# Side-chain recognition between a nanobody and a PIN domain

The target was a bacterial PIN domain-containing protein.

Target sequence: MNNFPNYVLDTNIFVSALLFKNSQPRQALDKARHQGNILMSQAIWQEIIQVLARPKFEKYVTAIERDLFLGWLAESVNFIEISKTIVACRDAKDDKFLELAVNGDAELIVSGDEDLLILNPFQEIAIVTVRQFLEME

Starting nanobody, numbered sequentially along the chain: EVQLVESGGGLVQPGGSLRLSCAASGGTISSDVMGWFRQAPGKEREFVAAIMVDFSYAAYADSVKGRFTISADNSKNTAYLQMNSLKPEDTAVYYCAKLSFGGSFDWGQGTLVTVSS

This is the structural model for those sequences.
Amino acid sequence: MNNFPNYVLDTNIFVSALLFKNSQPRQALDKARHQGNILMSQAIWQEIIQVLARPKFEKYVTAIERDLFLGWLAESVNFIEISKTIVACRDAKDDKFLELAVNGDAELIVSGDEDLLILNPFQEIAIVTVRQFLEME
Amino acid sequence: EVQLVESGGGLVQPGGSLRLSCAASGGTISSDVMGWFRQAPGKEREFVAAIMVDFSYAAYADSVKGRFTISADNSKNTAYLQMNSLKPEDTAVYYCAKLSFGGSFDWGQGTLVTVSS
């Protein structure tokens, strides 16, 4: 076991980090990649791609910027195979973050989603906001 | 307003090397995507390479992959394109670009690279 913590970030953190370079989500991405291992699953990866493909983002980010970010992200994260299914969230779409965290032995999940935050802690995995994560040592 | 000034172009024999520089002024490049594009006579401007400076992550057109390297030096506010194993088809005017929020580009004036046998 390495000494670096495993982190799960929700989809919106990645999207906001690309769109807003001086934002708290960008700071959270930077903290996570410098202090630990960012976990990723195929389901969350596909959601990031689908969100960034939406036409409303074309006026904020070029295809070149998006493709560079996705290329970097794919090389920077630890992809985890999901073998254990989790059914716990009020919105079933959010179960994938719990699944990643459990299957990847995450220390914490960073999210602004109230449906995830209400489950804190989940099986001893902390679920914190972006602000809380940035304030942690 | 960011201003980009390219340098380093010239005449070189096939198989040779050149390093292009793109000095930025009027703003930092540290949180930007910097790119190189080229335009041969009678052709459209085409993508060559780009770098996300703060992540030090680069991508290349297939035609230059393995031969060209884009880099950036934040202390000099400068992006570079190292071009190795040059071929006659690399002959073009090379343009530095800064990709701005909102999808627009800031362009340099261009620097001519001629590769001739």
């Amino acid at each position: 076991m390495n000494n670096f913590p495993n982190y799960v970030l929700d989809t919106n953190i990645f999207v906001s980090a690309l769109l807003f370079k001086n934002s708290q989500p960008r700071q959270a991405l930077d903290k996570a990649r410098h202090q630990g291992n960012i976990l990723m699953s195929q389901a969350i990866w596909q959601e990031i791609i689908q969100v960034l493909a939406r036409p409303k983002f074309e006026k904020y980010v070029t295809a070149i910027e998006r493709d560079l970010f996705l290329g970097w992200l794919a090389e920077s994260v630890n992809f985890i195979e999901i073998s254990k299914t989790i059914v716990a969230c009020r919105d079933a779409k959010d179960d994938k973050f719990l699944e990643l965290a459990v299957n990847g032995d995450a220390e914490l999940i960073v999210s602004g989603d109230e449906d995830l935050l209400i489950l804190n802690p989940f099986q001893e995995i902390a679920i914190v906001t972006v602000r809380q994560f940035l304030e942690m040592e | 307003e960011v201003q980009l000034v390219e340098s380093g172009g010239g005449l070189v024999q096939p198989g040779g090397s050149l390093r292009l520089s793109c000095a930025a002024s009027g703003g930092t490049i540290s949180s930007d995507v910097m790119g190189w594009f080229r335009q041969a006579p009678g052709k459209e401007r085409e993508f060559v390479a780009a770098i996300m400076v703060d992540f030090s992550y680069a991508a290349y057109a297939d035609s230059v992959k393995g031969r060209f390297t884009i880099s950036a030096d934040n202390s000099k506010n400068t992006a570079y394109l190292q071009m190795n194993s040059l071929k006659p088809e690399d002959t073009a005017v090379y343009y530095c670009a800064k990709l701005s929020f909102g999808g627009s580009f800031d362009w340099g004036q261009g620097t001519l690279v001629t590769v001739s046998s």

All structures and binding outcomes described here were predicted by computation, not measured.

## CDR2 and the target's helical face

The first mutant, Met52→Arg/Phe55→Leu in the nanobody's CDR2, came out far behind the starting design in the prediction. Met52 had rested against target Leu68, Phe69 and Trp72, and Phe55 against target Arg26, Arg33, Phe69 and Trp72. The mutant could not be placed reliably. A bulky cation may have suited this patch poorly, or the aromatic ring may have been missed, but the two effects could not be separated.

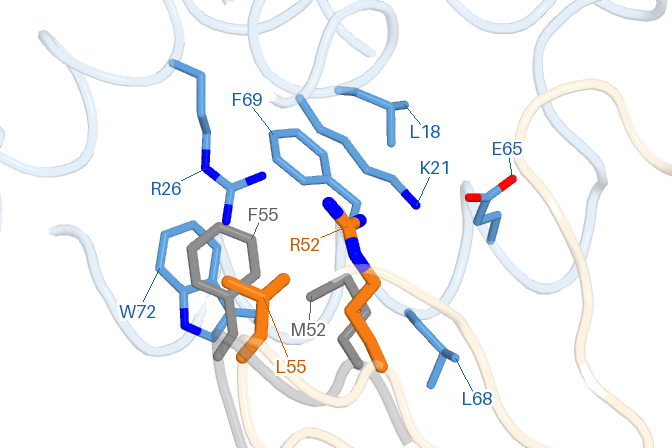
Met52→Arg/Phe55→Leu near target Arg26, Leu68, Phe69 and Trp72, with old side chains gray, new ones orange and target residues blue. In every panel, a dashed line is a polar contact in that particular model; the text goes by what most predictions agree on, which may be fewer bonds.

Tyr57→His, also in CDR2, was computed to be strongly unfavorable. The tyrosine had lain along target Leu68, Gly71, Trp72 and Glu75, hydrogen bonding to Glu75 and the Gly71 backbone. Histidine gave no dependable model of the complex, and its shorter side chain probably could not reach the same partners.

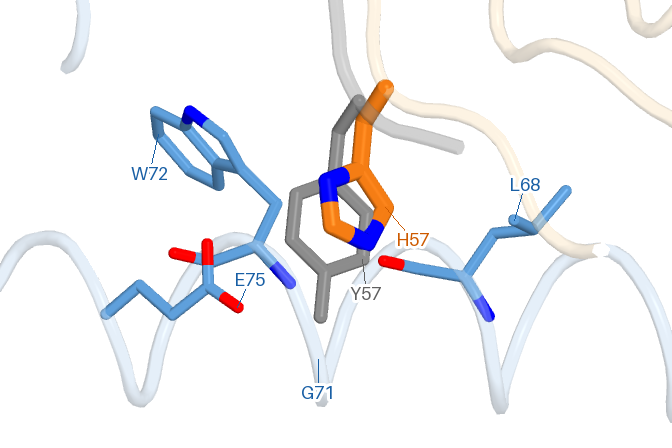
Tyr57→His beside target Leu68, Gly71, Trp72 and Glu75.

Met52→Ile came out behind the starting design in the prediction. Its binding mode was uncertain, although isoleucine is hydrophobic like methionine. Branching next to the backbone may have made it an awkward shape beside target Leu68, Phe69 and Trp72.

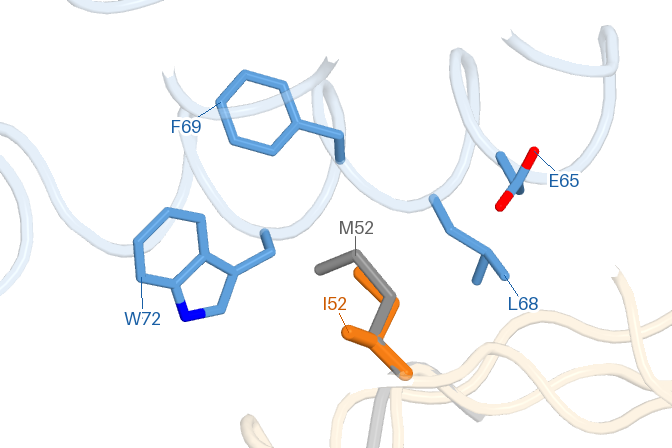
Met52→Ile with target Glu65, Leu68, Phe69 and Trp72.

The prediction put Phe55→Gly far behind the starting design, which remained the current lead. Glycine removed the ring that had met target Arg26, Arg33, Phe69 and Trp72, and no convincing complex emerged. Aromatic rings can pack against both arginines and other rings, which plausibly made phenylalanine a good match here.

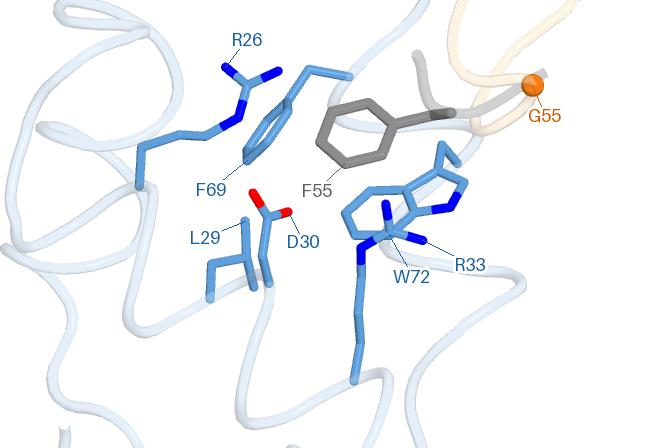
Phe55→Gly laid onto the earlier design's pose, with target Arg26, Arg33, Phe69 and Trp72.

## CDR3 and the target loop around Tyr60

Gly103→Ala, in CDR3, was computed to be favorable, and the mutant became the current lead. Glycine had only grazed target Lys59 and Thr62, whereas alanine packed against target Lys59 and Val61 and formed a main-chain hydrogen bond with the backbone of target Tyr60. Binder Phe101 also gained contact with target Phe20, and binder Phe105 with target Thr62. The methyl group may have steadied CDR3 in a shape that fitted the target loop.

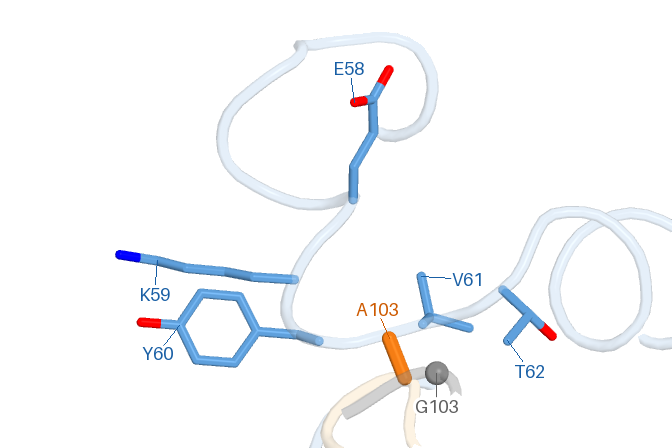
Gly103→Ala alongside target residues Glu58 to Thr62.

Added to that design, Leu99→Ile in CDR3 came out ahead in the prediction and was carried forward with Ala103. In the preceding lead, leucine had touched target Ile64 and Glu65. Isoleucine kept both and also reached target Thr62. Since the two side chains are isomers, the benefit probably came from shape.

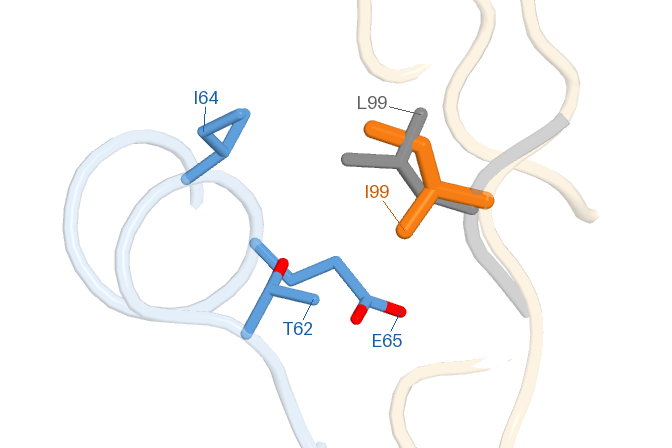
Leu99→Ile with target Thr62, Ile64 and Glu65.

## The aromatic contacts and their neighbors

Phe55→Ile/Phe101→Tyr, spanning CDR2 and CDR3, was computed to be highly unfavorable against the current lead. Tyr101 preserved the contacts of phenylalanine with target Leu19, Phe20 and Tyr60. Ile55 held only target Trp72, losing Arg26, Arg33 and Phe69. That made position 55 the likelier cause, although neither replacement was tested alone.

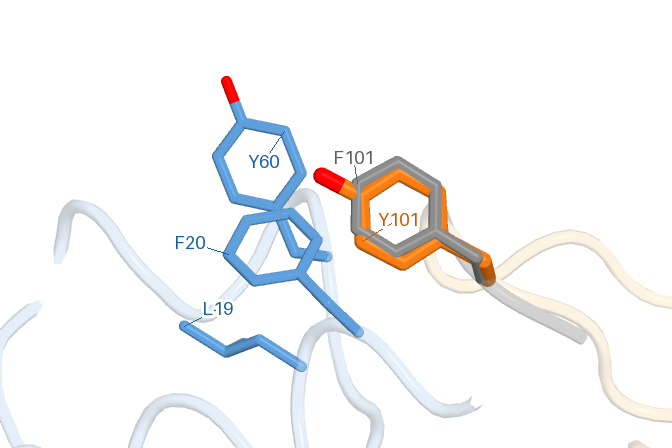
Phe101→Tyr beside target Leu19, Phe20 and Tyr60.

The CDR2 mutant Ile51→Arg/Asp54→Glu came out far behind in the prediction. Ile51 had scarcely met target Leu68, while Asp54 had formed a salt bridge with target Arg26. Without a trustworthy model of the mutant, the cause stayed open. Glutamate's extra length could have misaligned the salt bridge, or arginine could have disturbed a position that usually faces into the nanobody's fold.

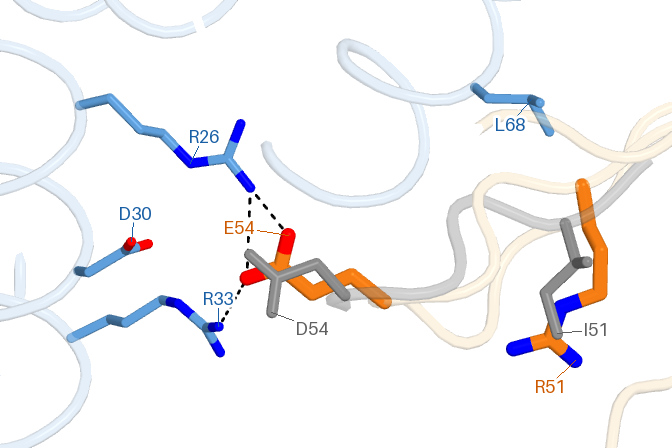
Ile51→Arg/Asp54→Glu with target Arg26, Asp30, Arg33 and Leu68.

For Ala58→Thr/Ala103→Ser, the computed effect was very unfavorable. Position 58 in CDR2 only brushed target Leu68 before and after. Ser103, however, made no stable contact with the target: the backbone hydrogen bond to target Tyr60 disappeared, and binder Phe101 lost target Leu19 and Phe20. This suggested that CDR3 had loosened, without excluding a contribution from Thr58.

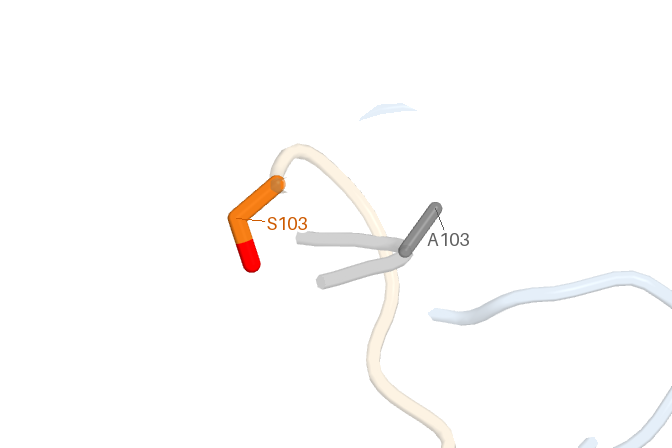
Ala103→Ser with the old binder laid onto the new pose and no target residue near enough to be drawn.

Ser100→Arg, in CDR3, came out behind the current lead in the prediction. Serine had lain at the fringe of target Tyr60 and Glu65, and arginine only skimmed target Thr62 and Glu65, forming no salt bridge. Binder Phe101 gained target Lys59, but binder Phe37, Phe55 and Ile99 lost target Ile64, Phe69 and Glu65, respectively. The large side chain appeared to have shifted the fit across the interface.

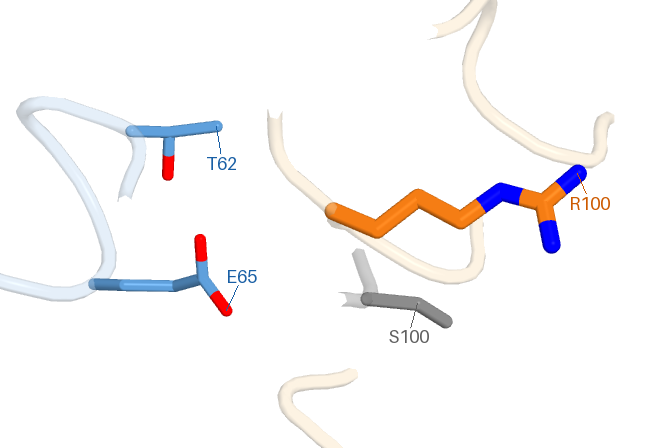
Ser100→Arg near target Thr62 and Glu65.

Tyr57→His/Phe105→Glu was computed to be strongly unfavorable, and its position on the target was unresolved. It removed the tyrosine that had hydrogen bonded to target Gly71 and Glu75, and put a charge where a CDR3 ring had leaned on target Thr62. His57 alone had been very costly in the starting design, so the effect of Glu105 could not be judged.

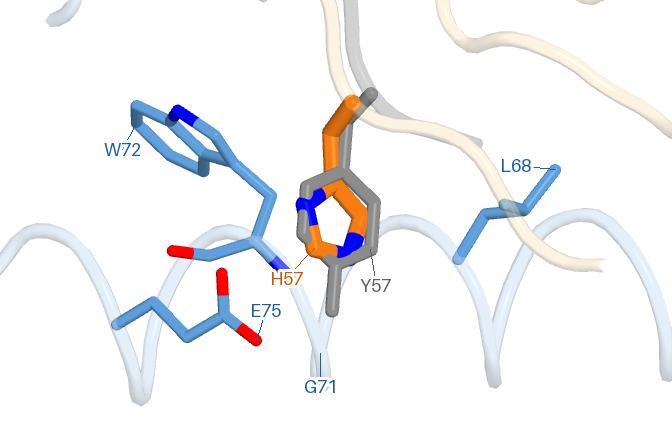
The Tyr57→His replacement of this mutant, with target Leu68, Gly71, Trp72 and Glu75.

## Along the target helix from Ile64 to Glu75

Ile51→Leu/Met52→Asp, in CDR2, came out ahead in the prediction, and both replacements joined Ile99 and Ala103 in the current lead. Position 51 remained marginal to target Leu68. Asp52 kept methionine's contact with target Leu68 but gave up Phe69 and Trp72, with no new salt bridge. The contacts did not explain the gain, and neither replacement could be credited alone. With Leu51 present, at least, position 52 did not need a large hydrophobic side chain.

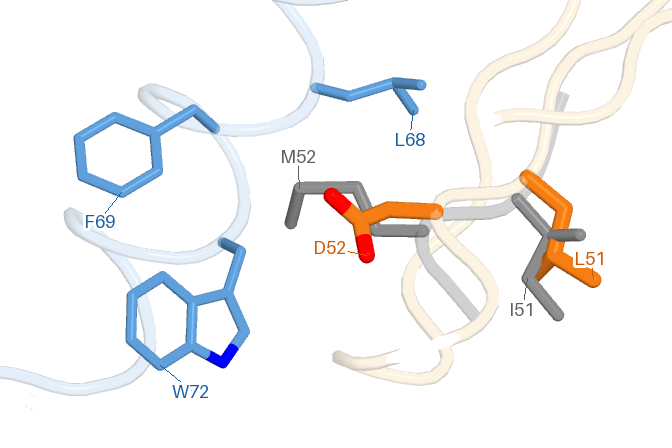
Ile51→Leu/Met52→Asp beside target Leu68, Phe69 and Trp72.

The prediction placed Ala50→Tyr/Phe101→Ile far behind this new lead. Ala50 in CDR2 had been just within reach of target Ile64 and Leu68, and Phe101 had packed against target Phe20 and Tyr60. No reliable complex was obtained. Tyrosine may have crowded the helix, or isoleucine may have been a poor substitute among the target's aromatic rings.

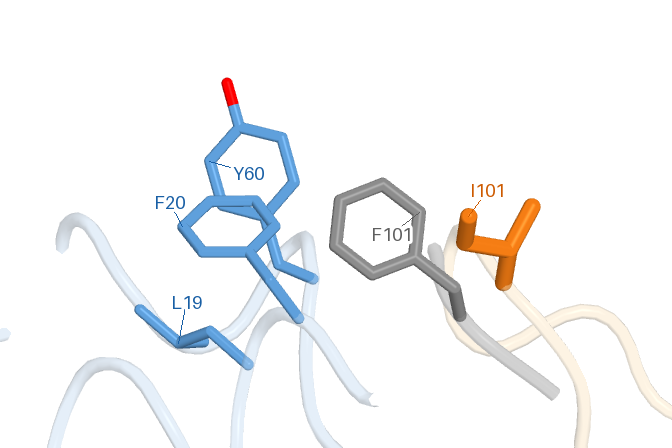
Phe101→Ile laid onto the earlier design's pose, with target Leu19, Phe20 and Tyr60.

Phe105→Tyr, in CDR3, was computed to be roughly neutral and was not kept. Either ring rested on target Thr62, and the added hydroxyl found no hydrogen-bonding partner on the target. Binder Asp52 lost its contact with target Leu68, with little apparent consequence.

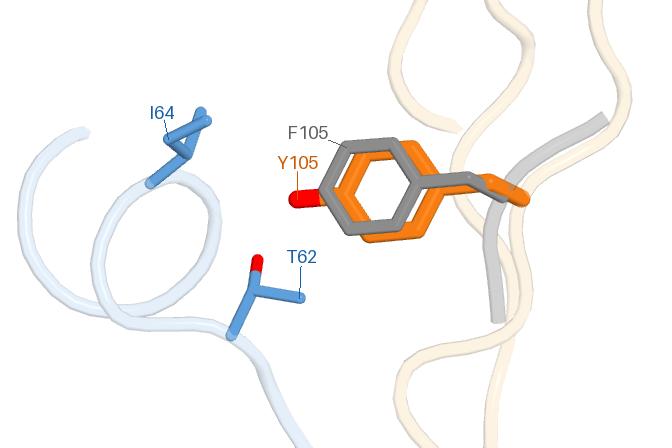
Phe105→Tyr near target Thr62 and Ile64.

Phe55→Thr/Ser100→Thr came out far behind in the prediction, with no well-defined binding mode. Ser100 had hardly engaged the target, whereas Phe55 had sat among target Arg26, Arg33, Phe69 and Trp72. Loss of that ring was the more plausible cause, given the earlier glycine mutant, though Thr100 may have contributed.

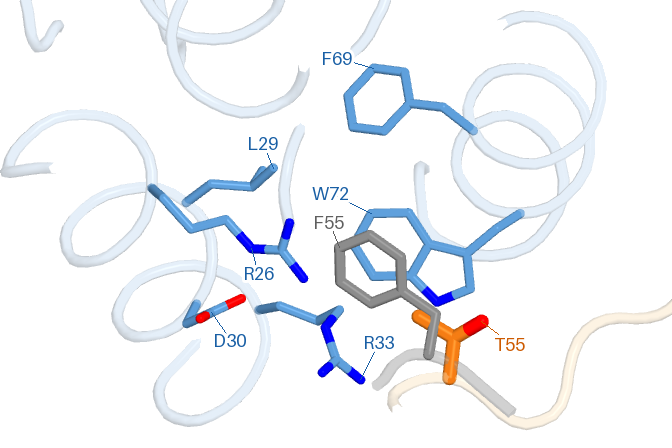
Phe55→Thr with target Arg26, Arg33, Phe69 and Trp72.

In CDR1, Val33→Ile was computed to be highly unfavorable. Valine had fitted against target Glu65 and Leu68. Isoleucine retained only Leu68, and binder Asp52 lost its own contact with that residue. A larger side chain making less contact suggested a tight space, in which one extra carbon disturbed the packing against the helix.

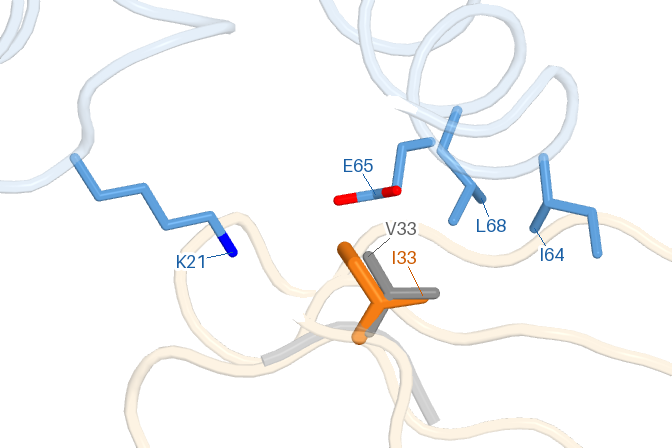
Val33→Ile among target Lys21, Ile64, Glu65 and Leu68.

Phe55→Tyr/Tyr57→Glu came out far behind the current lead in the prediction and could not be positioned with any certainty. Tyr55 kept a ring but added a hydroxyl at the site facing target Phe69 and Trp72. Glu57 replaced a hydrogen-bond donor to target Glu75 with a like charge. Repulsion and lost packing at position 57 offered a reasonable explanation, which left the tolerance for Tyr55 unknown.

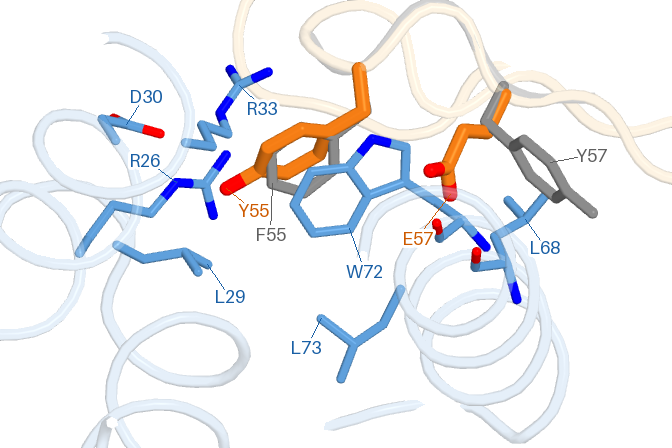
Phe55→Tyr/Tyr57→Glu laid onto the earlier design's pose, with target Arg26, Arg33, Leu68 and Trp72.

## The interface as a whole

The best design carried Ile51→Leu/Met52→Asp/Leu99→Ile/Gly103→Ala. It came out far ahead of the starting nanobody in the prediction, and its interface was modelled with confidence.

Final sequence: EVQLVESGGGLVQPGGSLRLSCAASGGTISSDVMGWFRQAPGKEREFVAALDVDFSYAAYADSVKGRFTISADNSKNTAYLQMNSLKPEDTAVYYCAKISFGASFDWGQGTLVTVSS

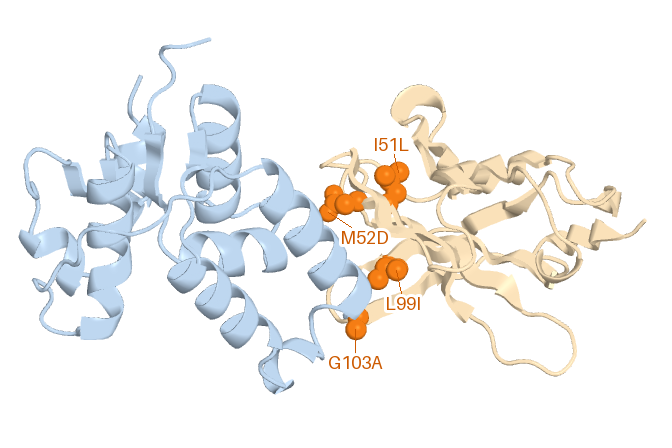
The whole final complex, with the target pale blue, the binder pale orange and side chains that differ from the start as orange spheres.

On the target's helical face, the predictions favored aromatic side chains in CDR2: binder Phe55 among target Arg26, Arg33, Phe69 and Trp72, and binder Tyr57 hydrogen bonding to target Gly71 and Glu75. Every mutant that altered either fell far behind. They also favored a compact valine at binder position 33 and the Leu51/Asp52 pair. The best model retained the salt bridge from binder Asp54 to target Arg26 and a backbone hydrogen bond from binder Ser31 to target Lys21, while framework Phe37 and Phe47 covered target Ile64.

In CDR3, the predictions favored branched, hydrophobic Ile99 and small Ala103, with binder Gly102 and Ala103 hydrogen bonding to the backbone of target Tyr60. Binder Phe101 lay against target Phe20 and Tyr60, and binder position 105 accepted phenylalanine or tyrosine about equally.

The binder replacements disfavored on their own were isoleucine at 33 or 52, glycine at 55, histidine at 57 and arginine at 100. Overall, the predictions favored keeping the aromatic anchors and the backbone pairing, and refining the shape around them without adding bulk.